# Tuning an antibody against a plasmid stabilization system protein

The target is a bacterial plasmid stabilization system protein. The site on it is mostly helical, bordered by a short strand and some loop residues, and it mixes hydrophobic side chains with charges of both signs.

The target sequence: MNVKKVLVLKEAAMDLEEGRLFYDRKEKGIGDYFFNCLISDLESIKLYAGVHSKRFGFYRILSKRFPFAIYYEIDKEIARVIAILDMRRDPAWIRGKLSVRKIT

The starting binder, an antibody Fv with heavy and light variable domains: VH: QVQLVQSGAEVKKPGASVKVSCKASGYGSTIPGLNWMRQAPGQGLEWMGWIFRFDGQQTYADKFQGRVTFTLDTSISTAYMELSRLRSDDTAVYYCAKPSVGPTKRYAFKIWGQGTLVTVSS VL: DVVMTQSPLSLPVTLGQPASISCRSSQSFPSRNGIFYLHWYLQKPGQSPQLLIYEVSNRVSGVPDRFSGSGSGTDFTLKISRVEAEDVGVYYCMQSLHNLDTFGQGTKLEIK

Co-folded model of the target and the binder:
């Protein structure tokens, strides 16, 4: 089944903004680069939704340029992105974030 | 750091449309997303919705669905709110706002535009 | 939709005296991790709103410690231990969970 739309949920949009600001604190301009790279990674879901492996019950995409993972689920023809998280964090922390967001 | 500067006051007739701009300046020229509120004279704040910089994604409060459109021009760091089929009860100050940095502040609006008065009168 | 109800809507206070503002939601809205996304804003006369307290009880940097927030479930409170002239304005609570942000009606604090 091809997805028609990628929907970035509010929690994931805020994850992305936090990552942008985190990298901008490291060096001016890196935050925008991070953001644009992650947007490109999100766009790839339109082509490859459902072919990615699962982690913690969600499809997971590894960012091409940054140590971040994008977690999404598929509902009918919509890929819903629920989290964009730093992979360097403890797996238990990541699982905790995803479990809180799964119900809403 | 980041400042949000809105367009000037507008006077409109019922049935017309209005387009309010909100330009970001300061550190980081990109507007990843923006919230819109309004406040009728002597009344409280009302959230209208938000836009996110991915695939033109917008979320509107039910009250405004079908009448409001948010757009984003990233080349000039400017967001727009357009409200159509104006009525006299759309007279209000319109605000843009966004969260600031910090893991525990991510949903609260720290940064606000100065407001734009839109007056709808026959 | 979540409805946020503030009381009182008008709050005349004598300088130096305490003030208390209540905010009640129509639905309980803790996240599963126990965090309440309930925030307080002050709109001084002629100004845009300014954030005072985020996530129930956390003061924004620069906000005096005479301001405090508390609450859980559906009931939240903003307290000012000693009202000063600069505290005049309209106070709003806002919830930011469940995809829609919702403001209370506002509480106008003024010096009597």
């Amino acid at each position: 089944m091809n997805v028609k739309k990628v929907l970035v949920l509010k929690e994931a949009a805020m994850d992305l903004e936090e990552g942008r600001l985190f990298y901008d604190r490291k060096e001016k301009g890196i935050g925008d680069y991070f953001f644009n790279c992650l947007i490109s990674d999100l766009e790839s879901i339109k082509l490859y939704a459902g072919v990615h492996s699962k982690r913690f019950g969600f499809y997971r995409i590894l960012s091409k340029r940054f140590p971040f993972a994008i977690y999404y689920e598929i509902d009918k023809e919509i890929a819903r992105v629920i989290a964009i998280l730093d992979m360097r964090r403890d797996p238990a922390w990541i699982r905790g974030k995803l479990s809180v967001r799964k119900i809403t | 750091q980041v400042q949000l500067v809105q367009s000037g006051a507008e006077v409109k007739k019922p049935g017309a449309s209005v387009k309010v701009s909100c330009k970001a300046s300061g550190y980081g020229s990109t507007i990843p997303g923006l919230n819109w509120m309004r406040q009728a004279p002597g009344q409280g704040l009302e959230w209208m919705g938000w836009i996110f910089r991915f695939d033109g994604q917008q979320t509107y409060a039910d009250k405004f669905q079908g009448r409001v459109t948010f757009t984003l021009d990233t080349s000039i760091s400017t967001a727009y709110m357009e409200l159509s089929r104006l009525r006299s009860d759309d007279t209000a100050v319109y605000y843009c706002a966004k969260p600031s940095v910090g893991p525990t502040k991510r949903y609260a609006f720290k940064i606000w535009g100065q407001g734009t008065l839109v007056t709808v009168s026959s | 939709d979540v409805v946020m109800t503030q009381s009182p809507l008008s709050l005349p206070v004598t300088l130096g005296q305490p003030a208390s503002i209540s905010c009640r939601s129509s639905q309980s809205f803790p996240s599963r991790n126990g965090i309440f996304y309930l925030h307080w804003y002050l709109q001084k006369p002629g100004q845009s709103p300014q954030l005072l307290i985020y996530e129930v009880s956390n003061r924004v940097s620069g906000v005096p410690d005479r301001f405090s927030g508390s609450g859980s479930g559906t009931d939240f409170t903003l307290k000012i231990s000693r009202v000063e002239a600069e505290d005049v304005g309209v106070y709003y609570c806002m919830q930011s969970l469940h995809n829609l942000d919702t403001f209370g009606q506002g509480t106008k604090l003024e010096i009597k």

Every structure and binding effect here comes from computation, not measurement. Numbering runs sequentially along each chain instead of following an antibody scheme. Binder residues are labelled heavy or light, and all others belong to the target. Each variant is made from the best design so far and compared with it.

Variant 1. When heavy D55Y is introduced into the starting design, predicted binding holds steady. This CDR-H2 aspartate forms a salt bridge with target K46, whereas tyrosine lies against E43 and hydrogen-bonds to it. One interaction may be compensating for the other, though contacts also shift elsewhere. The aspartate stays.

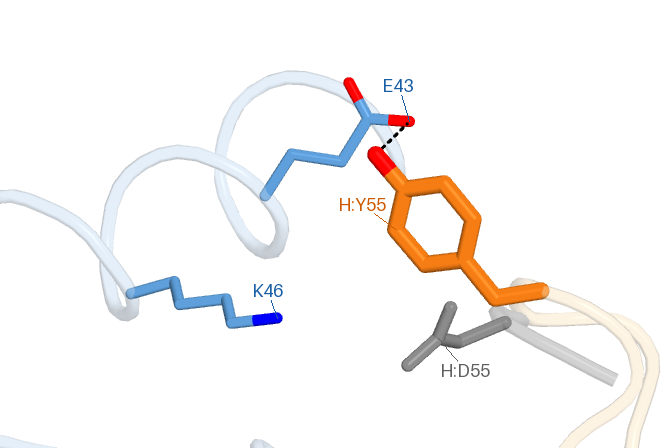
Heavy D55Y beside target E43 and K46, with the old side chain in gray, the new one in orange and target residues in blue. Here and below, any dashes link polar atoms that lie close in one sampled model; the text goes by what most predictions agree on, which may be fewer bonds.

Variant 2. The CDR-H1 swap heavy P32L strengthens predicted binding. Proline touches target E17 and F35, and leucine keeps both while also reaching R20, so its longer hydrophobic side chain probably fills the space better. Elsewhere, contacts appear with K10, V100 and I103, while heavy T30 loses its hydrogen bond to target D32. The leucine is carried forward.

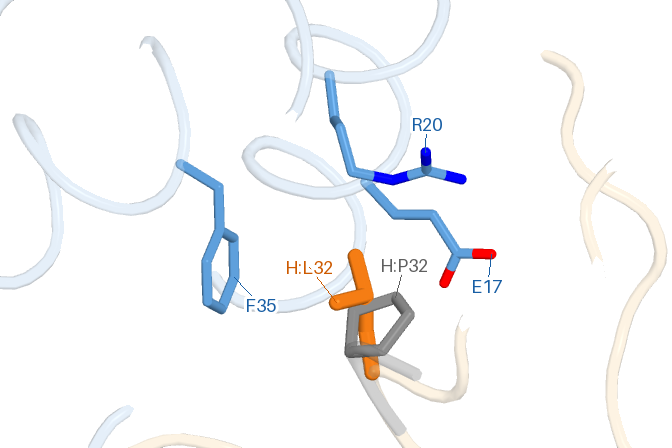
Heavy P32L with target E17, R20 and F35.

Variant 3. Applied to this binder, light R32S is predicted to be neutral for binding. The CDR-L1 arginine now only grazes target S99, and serine makes no lasting contact, so there seems to be little to lose. The swap is not kept.

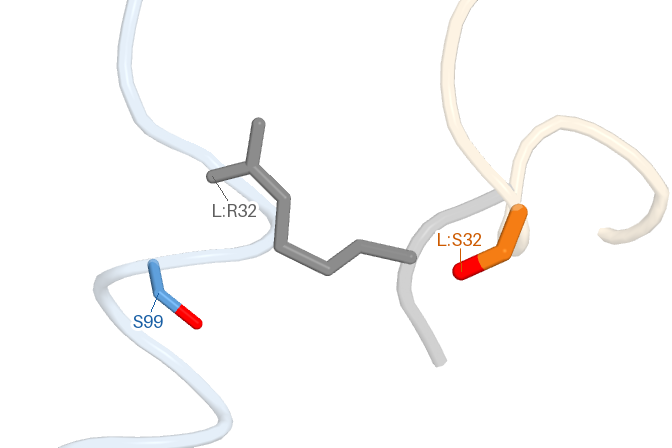
Light R32S near target S99.

Variant 4. Consider heavy F52I/V101S, which is expected to worsen binding. In CDR-H2, isoleucine touches target V8 and A13 just as phenylalanine does. In CDR-H3, valine rests against E17, E18 and L21, but serine retains only L21. Both swaps remove hydrophobic bulk, and either could be responsible. Neither is kept.

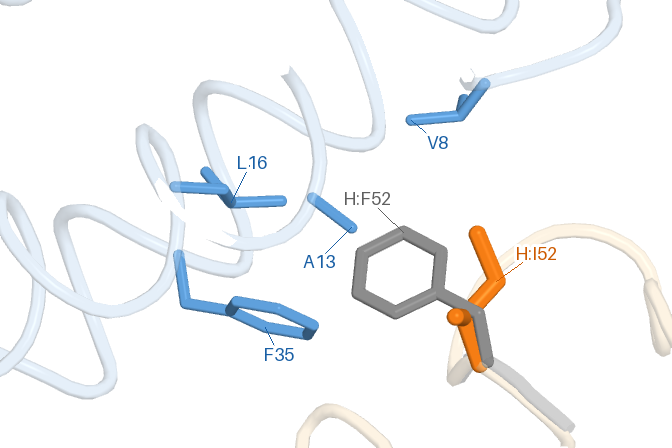
Heavy F52I with target V8, A13, L16 and F35.

Variant 5. When heavy P103G goes into the best design so far, computed binding stays about the same. Proline and glycine both just skim target E18. Glycine allows a much more flexible backbone, but that has no evident benefit at this spot in CDR-H3, and the proline stays.

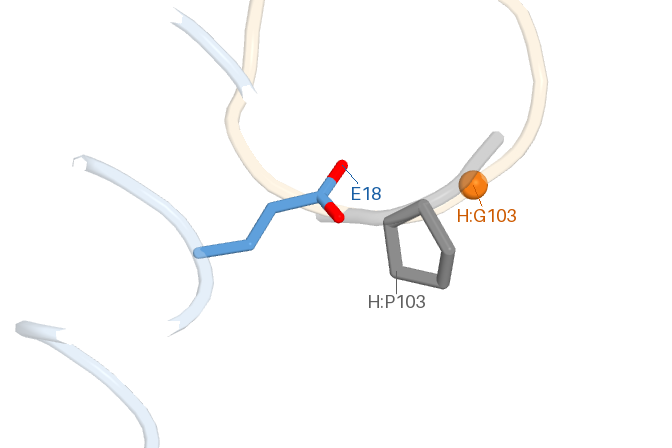
Heavy P103G near target E18.

Variant 6. Light F29P, in CDR-L1, strengthens modelled binding. Neither residue has a stable contact with the target, so the contacts do not explain the gain. Proline restricts the backbone and might settle the loop into a useful shape. The swap is carried forward.

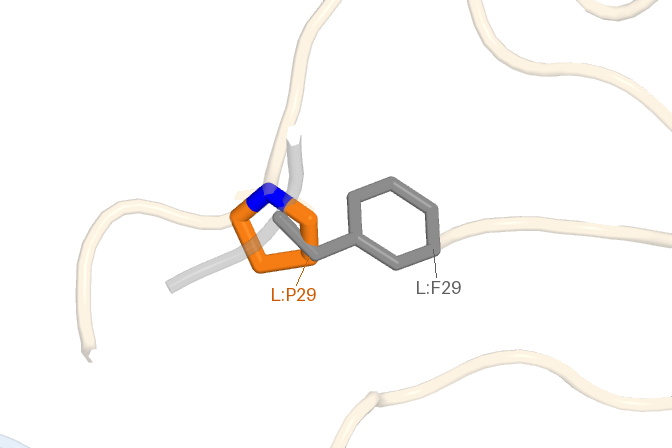
Light F29P, with the old binder laid onto the new pose and no target residue close enough to draw.

Variant 7. Applied to CDR-H1, heavy G28N is predicted to benefit binding. Glycine only brushes target R20, while asparagine supplies a side chain that rests against L21. Light H98 also gains packing and a hydrogen bond with E11, so some of the benefit may arise away from the swap. The asparagine is kept.

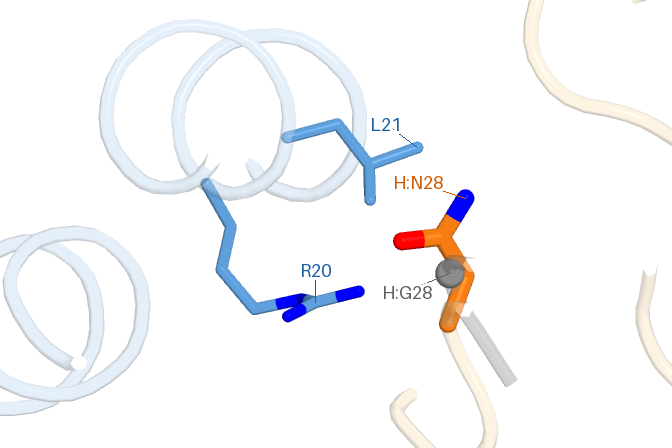
Heavy G28N with target R20 and L21.

Variant 8. Consider heavy R53Q, which worsens predicted binding. Both side chains lie against target F35 from CDR-H2, so the local contacts offer no clear cause. Arginine's flat, positively charged tip may suit the aromatic ring better than a neutral amide does. Heavy R106 also ends up near the like charge of target K97. The swap is dropped.

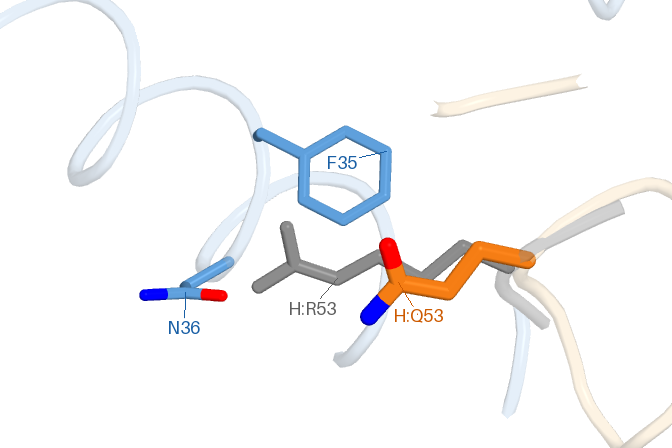
Heavy R53Q with target F35 and N36.

Variant 9. When light R32S is introduced again, now into the updated design, predicted binding holds steady. Arginine has no persistent partner here, and serine scarcely reaches target V100. The position looks peripheral in both settings, and the design stays as it is.

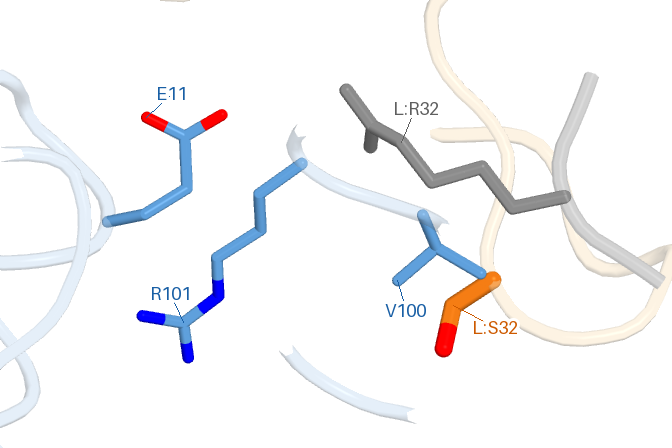
Light R32S with target E11, V100 and R101.

Variant 10. The CDR-H2 swap heavy W50D sharply weakens predicted binding. Tryptophan lies against target K10 and A13, offering a broad surface to their nonpolar atoms. A small, charged aspartate is unlikely to replace that, even with a lysine nearby. The variant cannot be placed reliably on the target, so its contacts are unknown. Tryptophan stays.

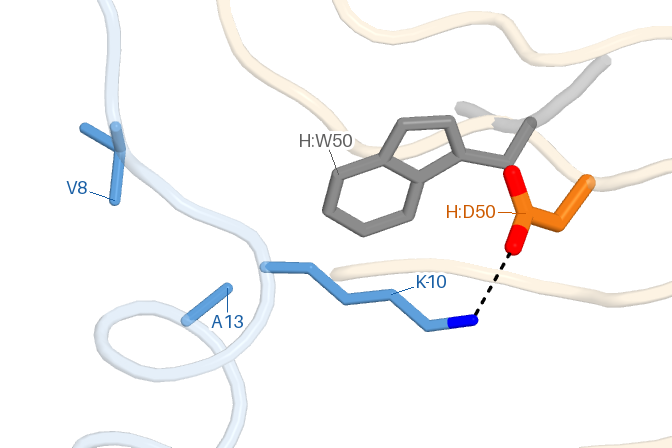
Heavy W50D with target V8, K10 and A13.

Variant 11. Applied together, heavy R53E/light N99E are predicted to be highly detrimental. Heavy E53 still touches target F35. In CDR-L3, light E99 keeps the L9 contact and adds packing on K10 and a hydrogen bond to its backbone. Meanwhile, E11 loses light H98 and bonds to light Y37. These contacts hardly explain so large a drop. Losing the arginine may contribute, as in variant 8, but the two swaps cannot be separated. Both are dropped.

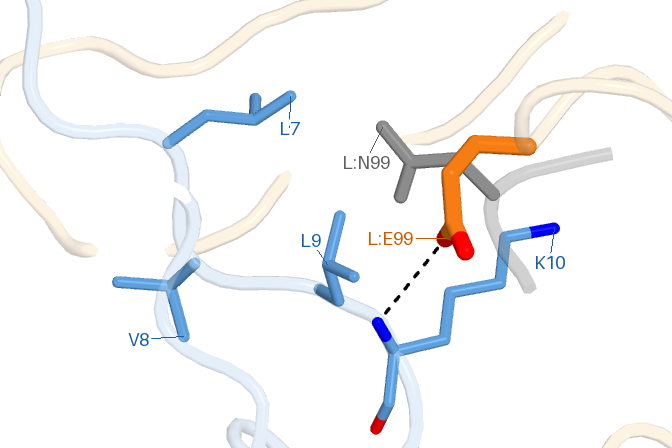
Light N99E with target L7, V8, L9 and K10.

Variant 12. Consider light D101G, which is expected to make binding far worse. The CDR-L3 aspartate forms a salt bridge with target K10, and glycine offers no contact in its place. Heavy R106 also loses its hydrogen bond to the E11 backbone. This charge pair appears much harder to spare than the one in variant 1, and the aspartate stays.

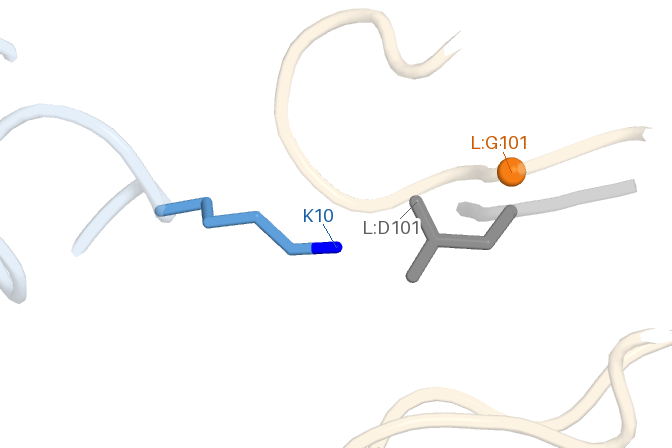
Light D101G beside target K10.

Variant 13. When heavy F54D is introduced, computed binding declines steeply. This CDR-H2 phenylalanine nestles among target V6, V8, I39, L42 and E43, a largely hydrophobic patch between strand and helix. Aspartate holds none of these contacts, probably because its charge suits neither the nonpolar surface nor E43. The neighbouring salt bridge from heavy D55 to K46 also disappears. The swap is discarded.

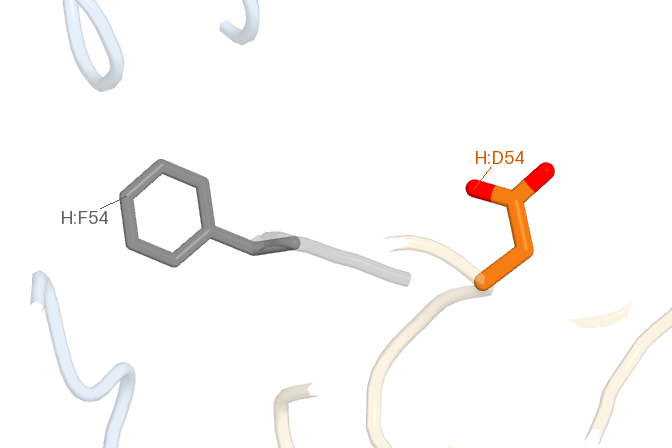
Heavy F54D, with the old binder overlaid on the new pose and no target residue near enough to show.

Variant 14. The CDR-H3 pair heavy P103G/R106H strengthens predicted binding. Arginine forms salt bridges with target D15 and E18, touches M14 and hydrogen-bonds to the E11 backbone, but it also sits near the positive R101. Histidine merely grazes M14, and glycine gives up proline's faint contact with E18. Heavy K105 now takes over M14 and both salt bridges, though it too lies near R101. The loop may present lysine more comfortably than arginine. Heavy P103G alone is neutral in an earlier design, but histidine is never tested alone, so the credit goes to the pair. Both are carried forward.

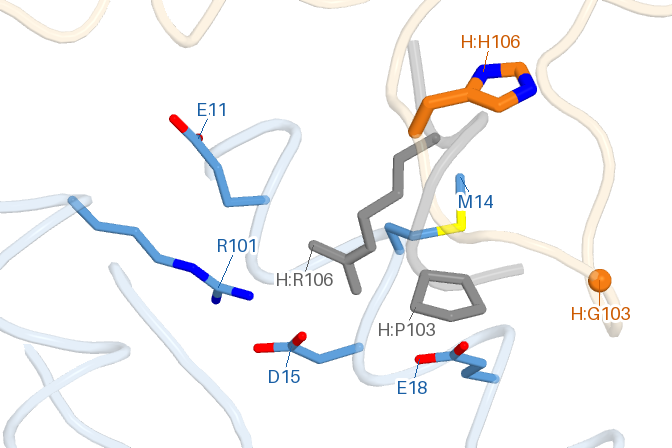
Heavy P103G/R106H with target E11, M14, D15, E18 and R101.

Variant 15. Applied to this design, heavy N28R is predicted to be detrimental. The CDR-H1 asparagine now hydrogen-bonds to target R20. Arginine gives up that bond and lies against L21 and R25, bringing two positive charges together. The lost bond and the repulsion plausibly outweigh the added packing, and asparagine stays.

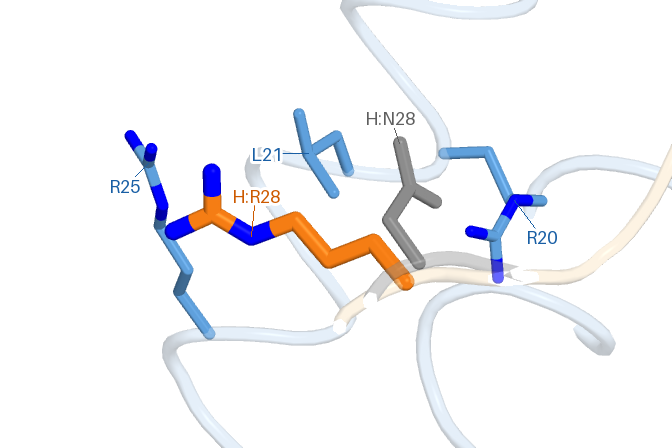
Heavy N28R with target R20, L21 and R25.

Variant 16. Consider heavy F52G/R53S, which greatly worsens modelled binding. Phenylalanine covers target V8, A13 and L16, and arginine leans on F35. Glycine and serine are presumably too small to fill this part of the CDR-H2 interface, but no dependable bound structure emerges to show it. Neither swap is kept.

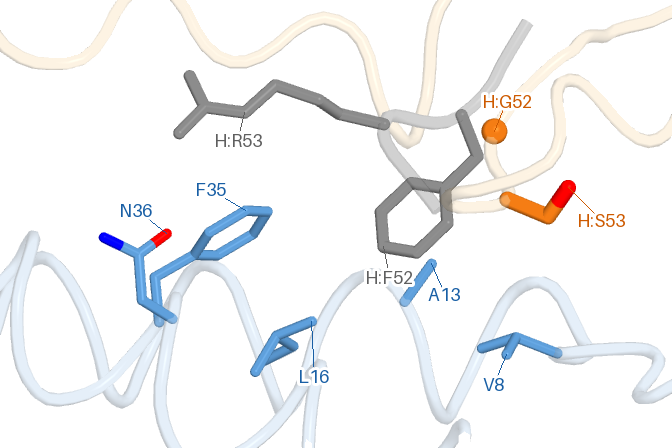
Heavy F52G/R53S with target V8, A13, L16, F35 and N36.

Variant 17. When light H98P is introduced into CDR-L3, predicted binding changes little. Proline keeps the contact with target L9 and the backbone-to-backbone hydrogen bond with K10, but loses histidine's I103 contact and hydrogen bond to E11. A new salt bridge from light R32 to E11 may compensate. Histidine stays.

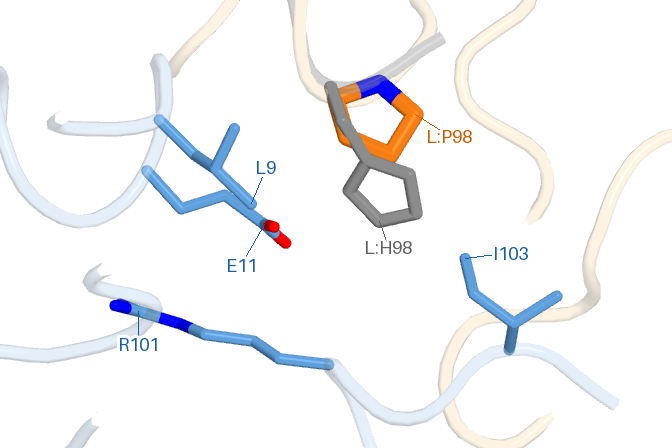
Light H98P with target L9, E11, R101 and I103.

Variant 18. Heavy F52N, in CDR-H2, severely weakens predicted binding. The phenylalanine ring touches target V8, A13 and L16, while asparagine finds no stable partner. This single swap suggests that the patch needs hydrophobic bulk, which also fits the paired swaps to isoleucine and glycine. Phenylalanine stays.

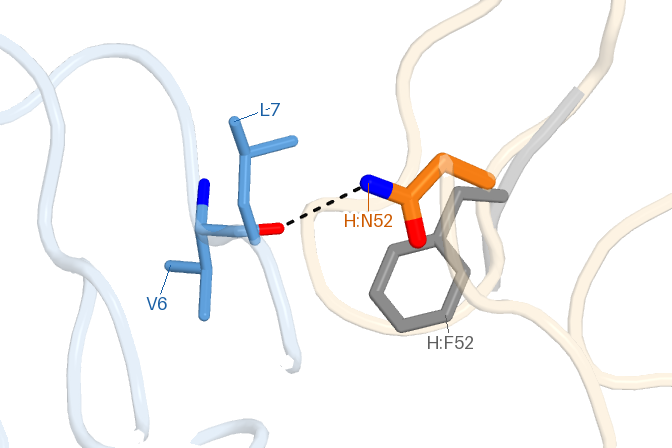
Heavy F52N near target V6 and L7, with the old binder laid onto the new pose.

The best design overall is variant 14, which carries heavy G28N/P32L/P103G/R106H and light F29P. It is predicted to bind far better than the start, and its interface is modelled with confidence.

Its sequence: VH: QVQLVQSGAEVKKPGASVKVSCKASGYNSTILGLNWMRQAPGQGLEWMGWIFRFDGQQTYADKFQGRVTFTLDTSISTAYMELSRLRSDDTAVYYCAKPSVGGTKHYAFKIWGQGTLVTVSS VL: DVVMTQSPLSLPVTLGQPASISCRSSQSPPSRNGIFYLHWYLQKPGQSPQLLIYEVSNRVSGVPDRFSGSGSGTDFTLKISRVEAEDVGVYYCMQSLHNLDTFGQGTKLEIK

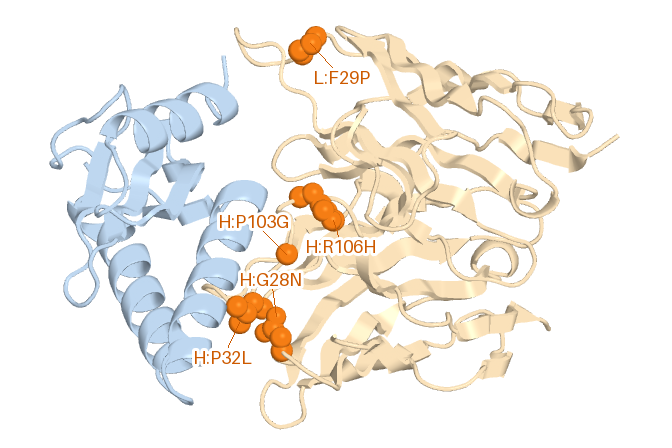
The whole final complex, with the target in pale blue, the binder in pale orange and side chains that differ from the start as orange spheres.

What does this target want from a binder? The predictions favor an aromatic core in CDR-H2: heavy W50 against target K10 and A13, heavy F52 over V8, A13 and L16, and heavy F54 in the patch around V6, V8, I39 and L42. Beside that core, they prefer arginine at heavy 53 and leucine at heavy 32, both touching F35.

Among the polar contacts, they favor an acidic side chain at light 101 for K10 and a neutral asparagine at heavy 28 near R20. The best design also keeps a positive CDR-H3 residue facing D15 and E18, supplied by heavy K105 when heavy G103 and heavy H106 are present. Proline is favored at light 29 despite making no direct contact, while heavy 55, light 32 and light 98 tolerate the swaps tried.

The predictions argue against putting small or polar residues in place of the three aromatics, removing the acidic partner of K10, giving up heavy R53, or placing a positive charge beside target R25.